# Side-chain replacements in a nanobody against a dehydratase

## The target and its site

The target was 3-hydroxymyristoyl-(acyl carrier protein) dehydratase, an enzyme of bacterial fatty acid synthesis.

Target sequence: MHIKDTLPHRYPFLMIDKVTNVKQGESVTGYKLITNNEWFINDSQKHMPHMLIVEALAQLSAFVHISDSDGLGFLSSLDGVTFHEKAYPGDKLNLHYELTRNRRGFVLGKGTATVNNQPIVTIEKLLIYQTE

The binder was a nanobody of 119 residues.

Starting sequence: EVQLVESGGGLVQPGGSLRLSCAASGFWSGGALISWVRQAPGKGLEWVATISLRGNLKDYVDSVKGRFTISRDNAKKSLYLQMNSLRAEDTAVYYCARPDLSKGGFLYRGQGTLVTVSS

The predicted pose of the binder on its target:
Amino acid sequence: MHIKDTLPHRYPFLMIDKVTNVKQGESVTGYKLITNNEWFINDSQKHMPHMLIVEALAQLSAFVHISDSDGLGFLSSLDGVTFHEKAYPGDKLNLHYELTRNRRGFVLGKGTATVNNQPIVTIEKLLIYQTE
Amino acid sequence: EVQLVESGGGLVQPGGSLRLSCAASGFWSGGALISWVRQAPGKGLEWVATISLRGNLKDYVDSVKGRFTISRDNAKKSLYLQMNSLRAEDTAVYYCARPDLSKGGFLYRGQGTLVTVSS
Repeated sequence: MHIKDTLPHRYPFLMIDKVTNVKQGESVTGYKLITNNEWFINDSQKHMPHMLIVEALAQLSAFVHISDSDGLGFLSSLDGVTFHEKAYPGDKLNLHYELTRNRRGFVLGKGTATVNNQPIVTIEKLLIYQTE
Repeated sequence: EVQLVESGGGLVQPGGSLRLSCAASGFWSGGALISWVRQAPGKGLEWVATISLRGNLKDYVDSVKGRFTISRDNAKKSLYLQMNSLRAEDTAVYYCARPDLSKGGFLYRGQGTLVTVSS
């Protein structure tokens, strides 16, 4: 059995290198170390795409709620997204998600991504839905 | 099972246009960031564009800005990429891709559609 024949539709898409702090039901902090070897860095793209940073914050938000939920999670809405500065290879991209409301599987919060305290991406309202 | 099927690729002259489509079967919530990614022969995967669930947020790799337009039609469970002013370096297999927000972070994609830009 060839492994590629059994997993043709899956790629690693985790944009977070480490989750460093989880305050259950409150906030999550993590980071990504951006390298020159990232799949999204090449001759035509010299910085981490802001939309992939949005994806990283959405992924981070899934770590804030109770761990018993193994269901499929998905992004429900994004509001107040601002692209500020760019993040480059060599940067440590700090990621923070702060929960503001959690009801019936809907997890609403705010996201920020920074490099050396410079804002890169901010999200005022990031809503995900976690199925059971 | 999530299934994504890309279509609309073909052979086109430099400066030409193509419209790629991605049809989803099964679960299509409209609640995902959905992307086009591509892989040129002998090269790694490249991010092309991403669109939010309502279409209110879109972004593109710098090399295609102003030439490519991503869009989605949630009623038809479809994602599109309008590609104008095509160049030889746009030659690649194009995939639509959807991340999974479960703790695995997995990305689902289809089999791809080949775009060849050659004179």

The target's site included a helical surface from His50 to Phe63, a strand carrying Phe74, Leu75 and Ser76, a segment around Tyr11 and Phe13, and the loop residue Trp39. The nanobody engaged it with all three CDR loops and part of its framework. Numbering runs sequentially along each chain, without an antibody scheme.

All structures and binding effects came from computation rather than experiment. Each mutant was built from, and compared with, the incumbent, meaning the best design so far.

## Mutant 1: G31M, R54K, L101I

Gly31 in CDR1 made a backbone hydrogen bond with target Leu75, and Arg54 in CDR2 grazed target Asp79. Leu101 in CDR3 lay against target Ala58, Gln59 and Gly73 through Leu75, with a backbone bond to Gly73.

Predicted binding was essentially unchanged, and the start remained the incumbent. Lys54 formed a salt bridge with target Asp79, but both backbone bonds disappeared and Ile101 packed less widely. Gains and losses may have cancelled.

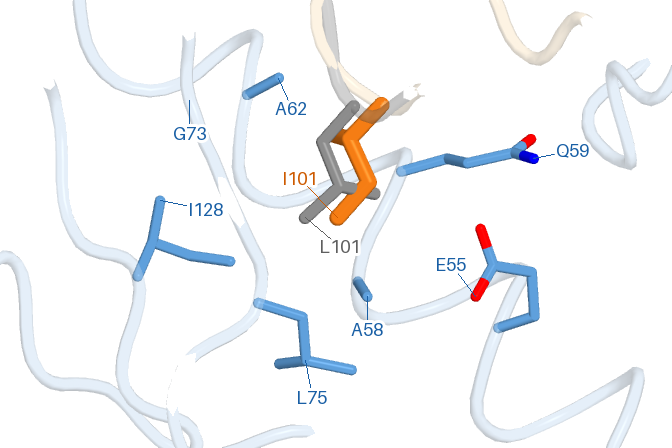
L101I, with the old side chain gray, the new one orange, and target residues including Ala58, Gly73 and Leu75 blue. Here and below, any dashes link polar atoms that lie close in one sampled model; a bond that most other predictions lack is treated as absent in the text.

## Mutant 2: S102Y, L107T

In CDR3, Ser102 lightly brushed target Gly71 and Gly73, while Leu107 rested on target Phe13 and paired its backbone with Tyr11.

Predicted affinity fell. Tyr102 gained packing and a hydrogen bond to target Gln130, but Thr107 made no lasting contact, and binder Gly105 lost its backbone bond with target Phe13. Short, polar threonine probably anchored this stretch poorly, although the tyrosine may also have contributed.

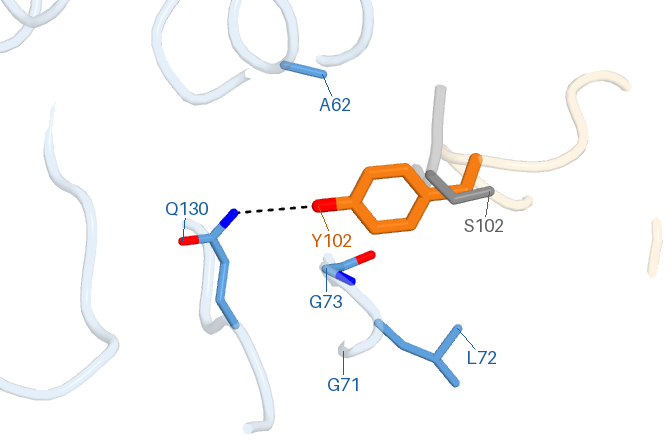
S102Y beside target Leu72, Gly73 and Gln130.

## Mutant 3: D59L, L101N

Asp59 in CDR2 touched target Met51, and Leu101 sat between the target's helix and strand.

Predicted binding was greatly reduced, and no reliable complex emerged. Asparagine plausibly suited the largely nonpolar surroundings of position 101 badly, since burying an amide is costly without hydrogen-bond partners. Its effect could not be separated from the loss of Asp59.

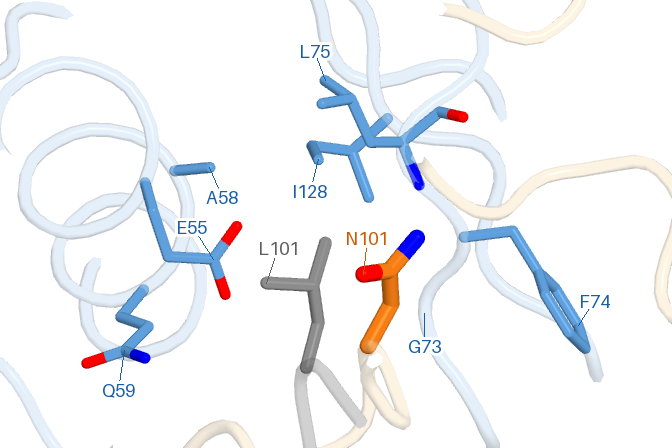
L101N among target Ala58, Gln59, Phe74 and Leu75.

## Mutant 4: S29D, G31A, D59E

Ser29 in CDR1 contacted target Phe74, Gly31 bonded to target Leu75, and Asp59 leaned on target Met51.

The replacements left predicted binding about the same and were not kept. Glu59 reached target Pro49 and hydrogen-bonded to the backbone of His50 and Met51, while Asp29 disengaged and Ala31 lost the backbone bond. The longer acid's reach may have offset a looser CDR1.

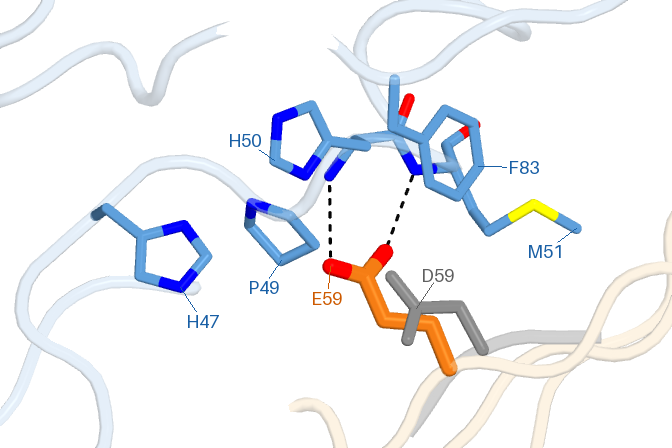
D59E next to target Pro49, His50 and Met51.

## Mutant 5: G31L, F106K, L107M

Gly31 supplied its backbone bond to target Leu75. In CDR3, Phe106 lay against target Arg10, and Leu107 engaged target Tyr11 and Phe13.

Predicted affinity hardly moved, so the incumbent stayed. Met107 kept its backbone bond and packed against both aromatic residues, and binder Gly105 gained a backbone bond with target Leu14. Leu31 and Lys106 made only glancing contact, perhaps balancing those gains.

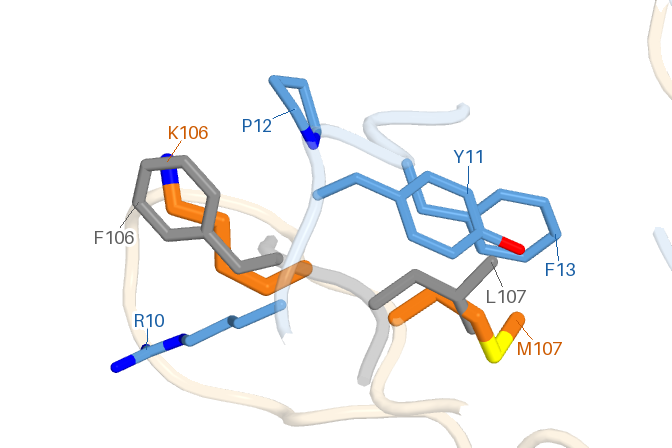
L107M and F106K along target Arg10, Tyr11, Pro12 and Phe13.

## Mutant 6: R54W, D59S, Y108Q

Arg54 had marginal contact with target Asp79, Asp59 touched target Met51, and Tyr108 in CDR3 rested on target Arg10.

Predicted affinity fell steeply. The nanobody could not be placed with confidence, so contacts offered no explanation. Like mutant 3, this one removed the acid at 59, but either accompanying replacement could have been responsible.

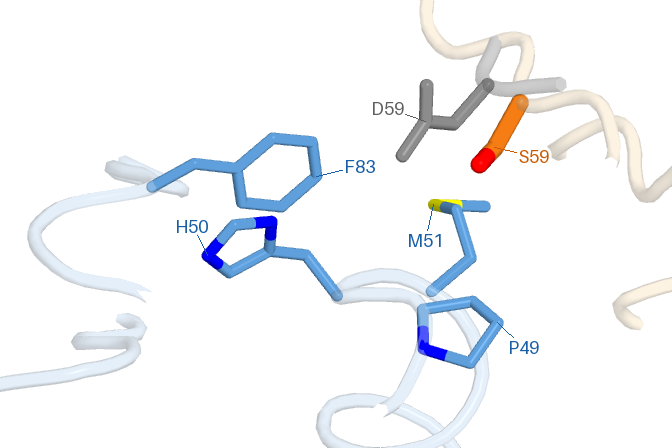
D59S with target Pro49, His50, Met51 and Phe83.

## Mutant 7: L33R, D59T

Leu33 in CDR1 nestled against target Val54, Glu55 and Leu75, with Asp59 on target Met51.

Predicted binding was sharply reduced, leaving no trustworthy pose. Arginine might seem a natural partner for target Glu55, but its charge would also have faced valine and leucine. That mismatch was a plausible cause, as was the loss of Asp59.

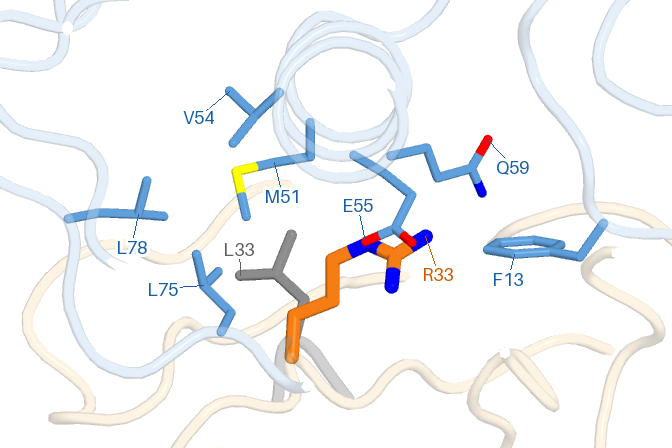
L33R laid onto the incumbent's pose, near target Val54, Glu55 and Leu75.

## Mutant 8: F27E, T50N

Phe27 in CDR1 met target Phe74, and Thr50 in CDR2 met target Met51.

A large fall in predicted affinity followed. Asn50 still touched the methionine, whereas Glu27 found no stable partner. Exchanging an aromatic contact for a charge probably hurt, and the more polar asparagine may have added to the cost.

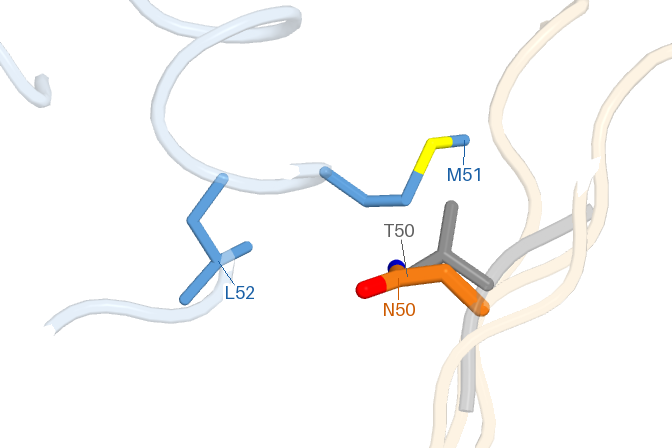
T50N beside target Met51 and Leu52.

## Mutant 9: P99F, L107M

Pro99 in CDR3 contacted target Phe13 and Glu55. Leu107 shared that phenylalanine and bonded to the backbone of target Tyr11.

Predicted binding was improved, and this mutant became the incumbent. Phe99 additionally reached target Leu52, Met107 added packing against target Tyr11, and binder Lys103 engaged target Ala62, Phe63 and the His65 backbone. The larger ring may have filled space that proline left open. L107M had appeared earlier without a net gain, but in different company, so neither replacement could take sole credit.

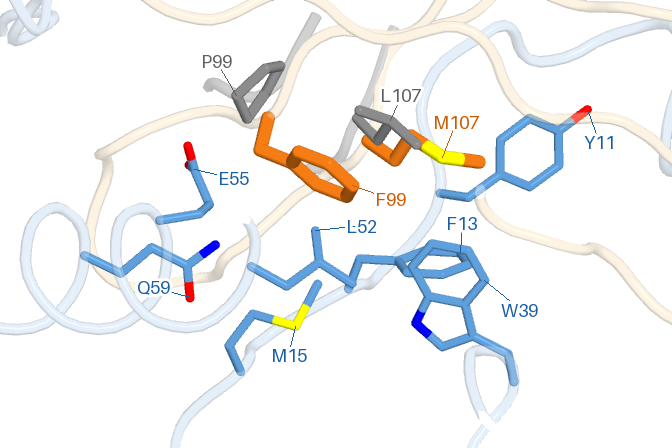
L107M and P99F with target Tyr11, Phe13, Leu52 and Glu55.

## Mutant 10: L57F, D59F

Leu57 in CDR2 covered target Met51, Val81 and Phe83. In the new incumbent, Asp59 only skimmed this patch.

Predicted affinity fell heavily, and no dependable pose was found. Although the patch was hydrophobic, two neighboring rings may have crowded it. The acid at 59 was also missing again.

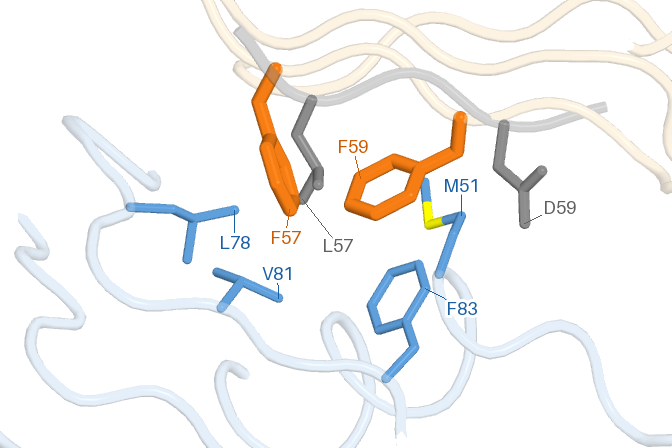
L57F and D59F near target Met51, Val81 and Phe83.

## Mutant 11: D59R, R98T, L101I

Asp59 grazed target Met51 and Phe83, and Arg98 in CDR3 grazed target Phe74. Leu101 filled the space between helix and strand, extending to target Ile128.

Predicted binding was reduced. Ile101 kept the same partners, Arg59 packed more fully, and Thr98 lost only a faint contact, so the contacts did not explain the result. Charge reversal at 59 or altered support for CDR3 remained possibilities.

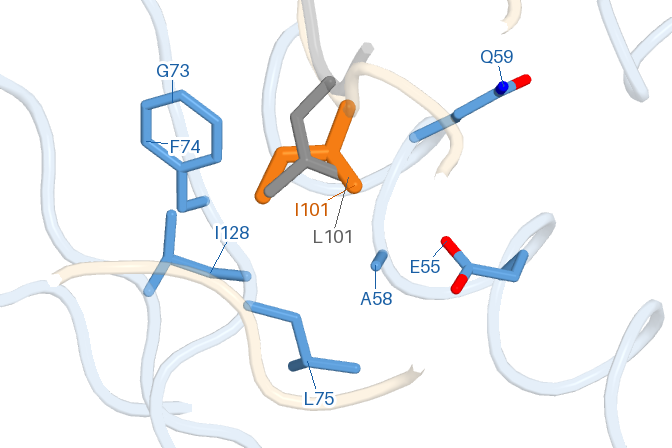
L101I amid target Ala58, Phe74, Leu75 and Ile128.

## Mutant 12: A32D, L33K, L57A

Ala32 in CDR1 touched target Leu75 and Ser76, and Leu33 contacted target Val54, Glu55, Leu75 and Leu78. Leu57 covered the target's Met51 patch.

Predicted binding was severely reduced, with no credible placement of the nanobody. Putting two charges against a mostly nonpolar surface while shortening Leu57 likely undermined the hydrophobic interface. This echoed mutant 7, which also carried a positive charge at 33.

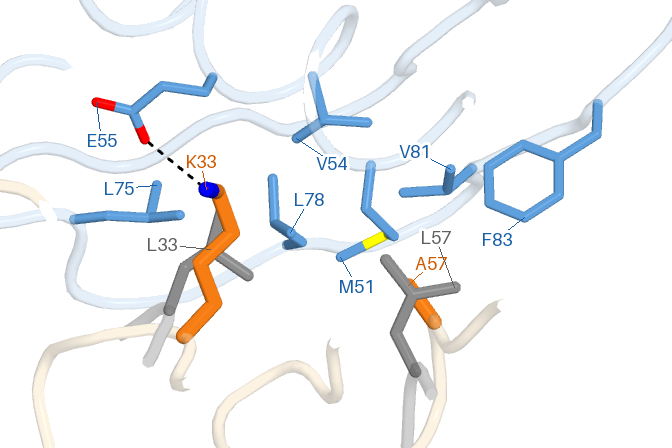
L33K and L57A with target Met51, Val54, Leu75 and Val81.

## Mutant 13: L53P, F106K

Leu53 in CDR2 scarcely reached target Ser76, while Phe106 lay across target Arg10, Tyr11 and Pro12.

Predicted affinity rose, and both replacements entered the incumbent. Pro53 settled against target Leu75 and Ser76, and binder Gly31 regained its backbone bond with that leucine. Framework contacts shifted toward target Asp5 and Thr6, while CDR1 lost some packing. Since Lys106 made little contact, proline shaping CDR2 against the strand was a reasonable explanation, though it was never tested alone.

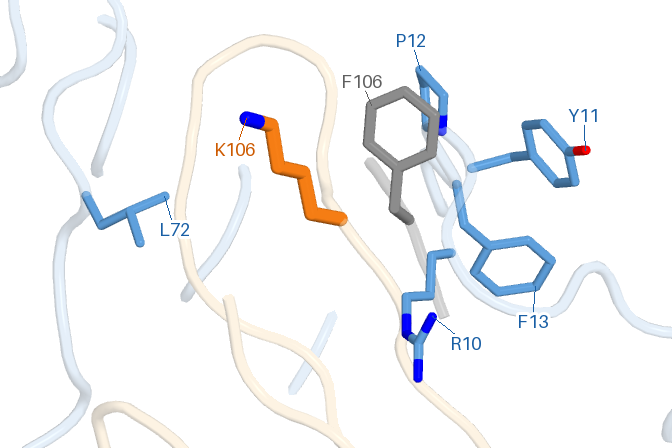
F106K near target Arg10, Tyr11, Pro12 and Phe13.

## Mutant 14: W28P, G31F, L101I

Trp28 in CDR1 had no consistent partner, and Gly31 bonded to target Leu75. Leu101 touched target Ala58, Gln59, Gly73, Phe74 and Ile128.

Together the replacements improved predicted binding, giving a new incumbent. Pro28 took over target Phe74 from binder Phe27, and Phe31 traded the backbone bond for packing against target Ser76. Ile101 reached target Ala62 and Leu75 and formed a backbone bond with Gly73. Earlier mutants containing L101I had brought no gain, suggesting that the remodelled CDR1, or the combination, mattered.

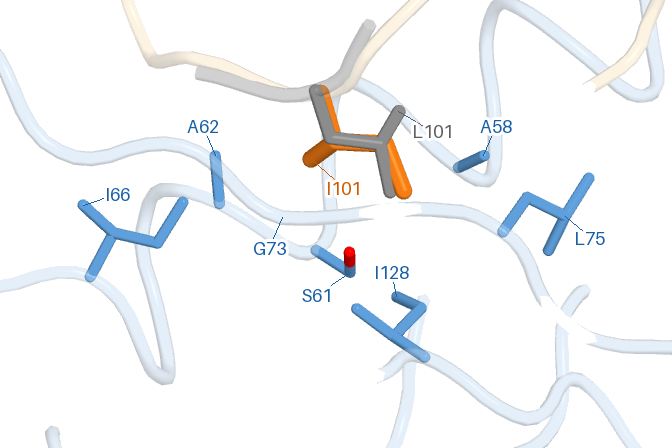
L101I among target Ala58, Ala62, Gly73, Leu75 and Ile128.

## Mutant 15: K106W, Y108Q

Both CDR3 residues made only light contact, Lys106 with target Phe13 and Leu72, and Tyr108 with target His9 and Arg10.

Predicted affinity fell. Trp106 spread over target Arg10 through Pro12, and Gln108 also met Arg10. However, binder Asp100 left target Phe74, and Ile101 lost target Ala62 and its bond with Gly73. Extra packing at one end of CDR3 may have disturbed more valuable contacts at the other.

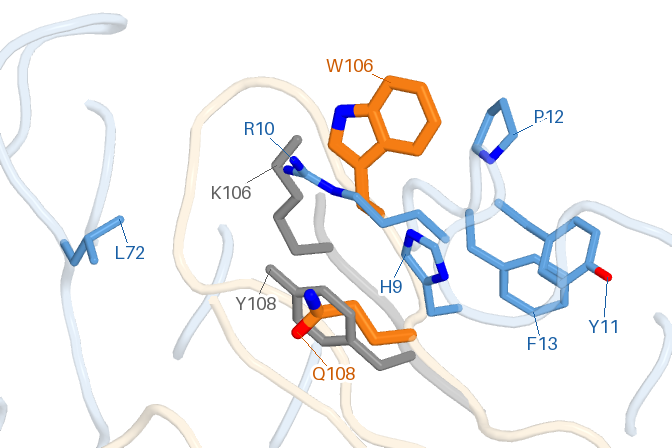
K106W and Y108Q beside target His9, Arg10, Tyr11 and Pro12.

## Mutant 16: F31M, R54K

Phe31 rested on target Ser76. Arg54 now hydrogen-bonded to that serine's side chain and backbone and touched target Ser77.

Predicted binding was effectively unchanged, and the incumbent was retained. Met31 added target Phe74, Tyr129 and a backbone bond with Leu75, while Lys54 lost the serine bonds. A better-seated CDR1 may have compensated for losing arginine's multiple hydrogen-bond donors.

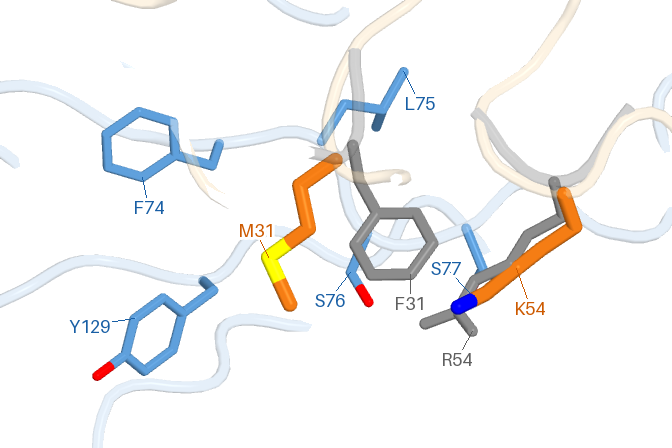
F31M and R54K with target Phe74, Leu75, Ser76, Ser77 and Tyr129.

## The resulting design

Mutant 14 was the best overall, carrying W28P, G31F, L53P, P99F, L101I, F106K and L107M. Its predicted binding was greatly improved over the start, and its interface was modelled with confidence.

Final sequence: EVQLVESGGGLVQPGGSLRLSCAASGFPSGFALISWVRQAPGKGLEWVATISPRGNLKDYVDSVKGRFTISRDNAKKSLYLQMNSLRAEDTAVYYCARFDISKGGKMYRGQGTLVTVSS

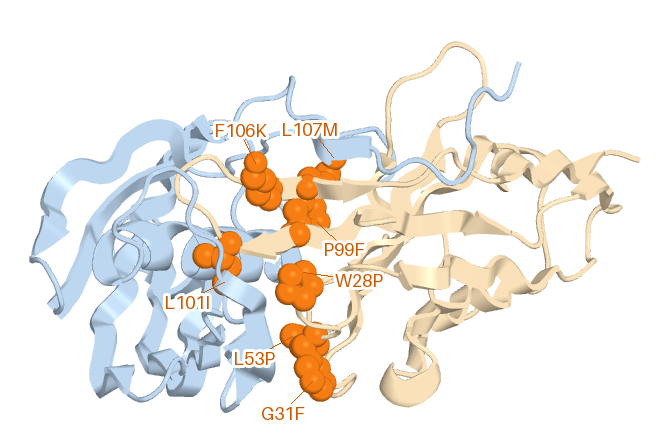
The final complex, with the target pale blue, the binder pale orange, and side chains differing from the start as orange spheres.

## What this target wanted from a binder

The predictions favored a hydrophobic CDR3: phenylalanine at 99 against target Phe13, leucine or isoleucine at 101 between helix and strand, and methionine at 107 across target Tyr11 and Phe13. They also favored keeping Leu33 against target Val54 and Leu75, and Leu57 on target Met51 and Val81. Along the target strand, the preferred design used prolines at 28 and 53 and hydrogen bonds from Arg54, while position 31 tolerated varied nonpolar residues. Framework Trp47, never varied, covered target Trp39.

Because replacements always came in groups, the warnings remained inferences. The predictions disfavored charges at 27, 32 and 33, small polar residues at 101 and 107, and a ring or a short side chain at 57. Aspartate or glutamate appeared safest at 59, although contacts did not show why. Added bulk at 106 seemed best avoided where it cost the fit around Ile101.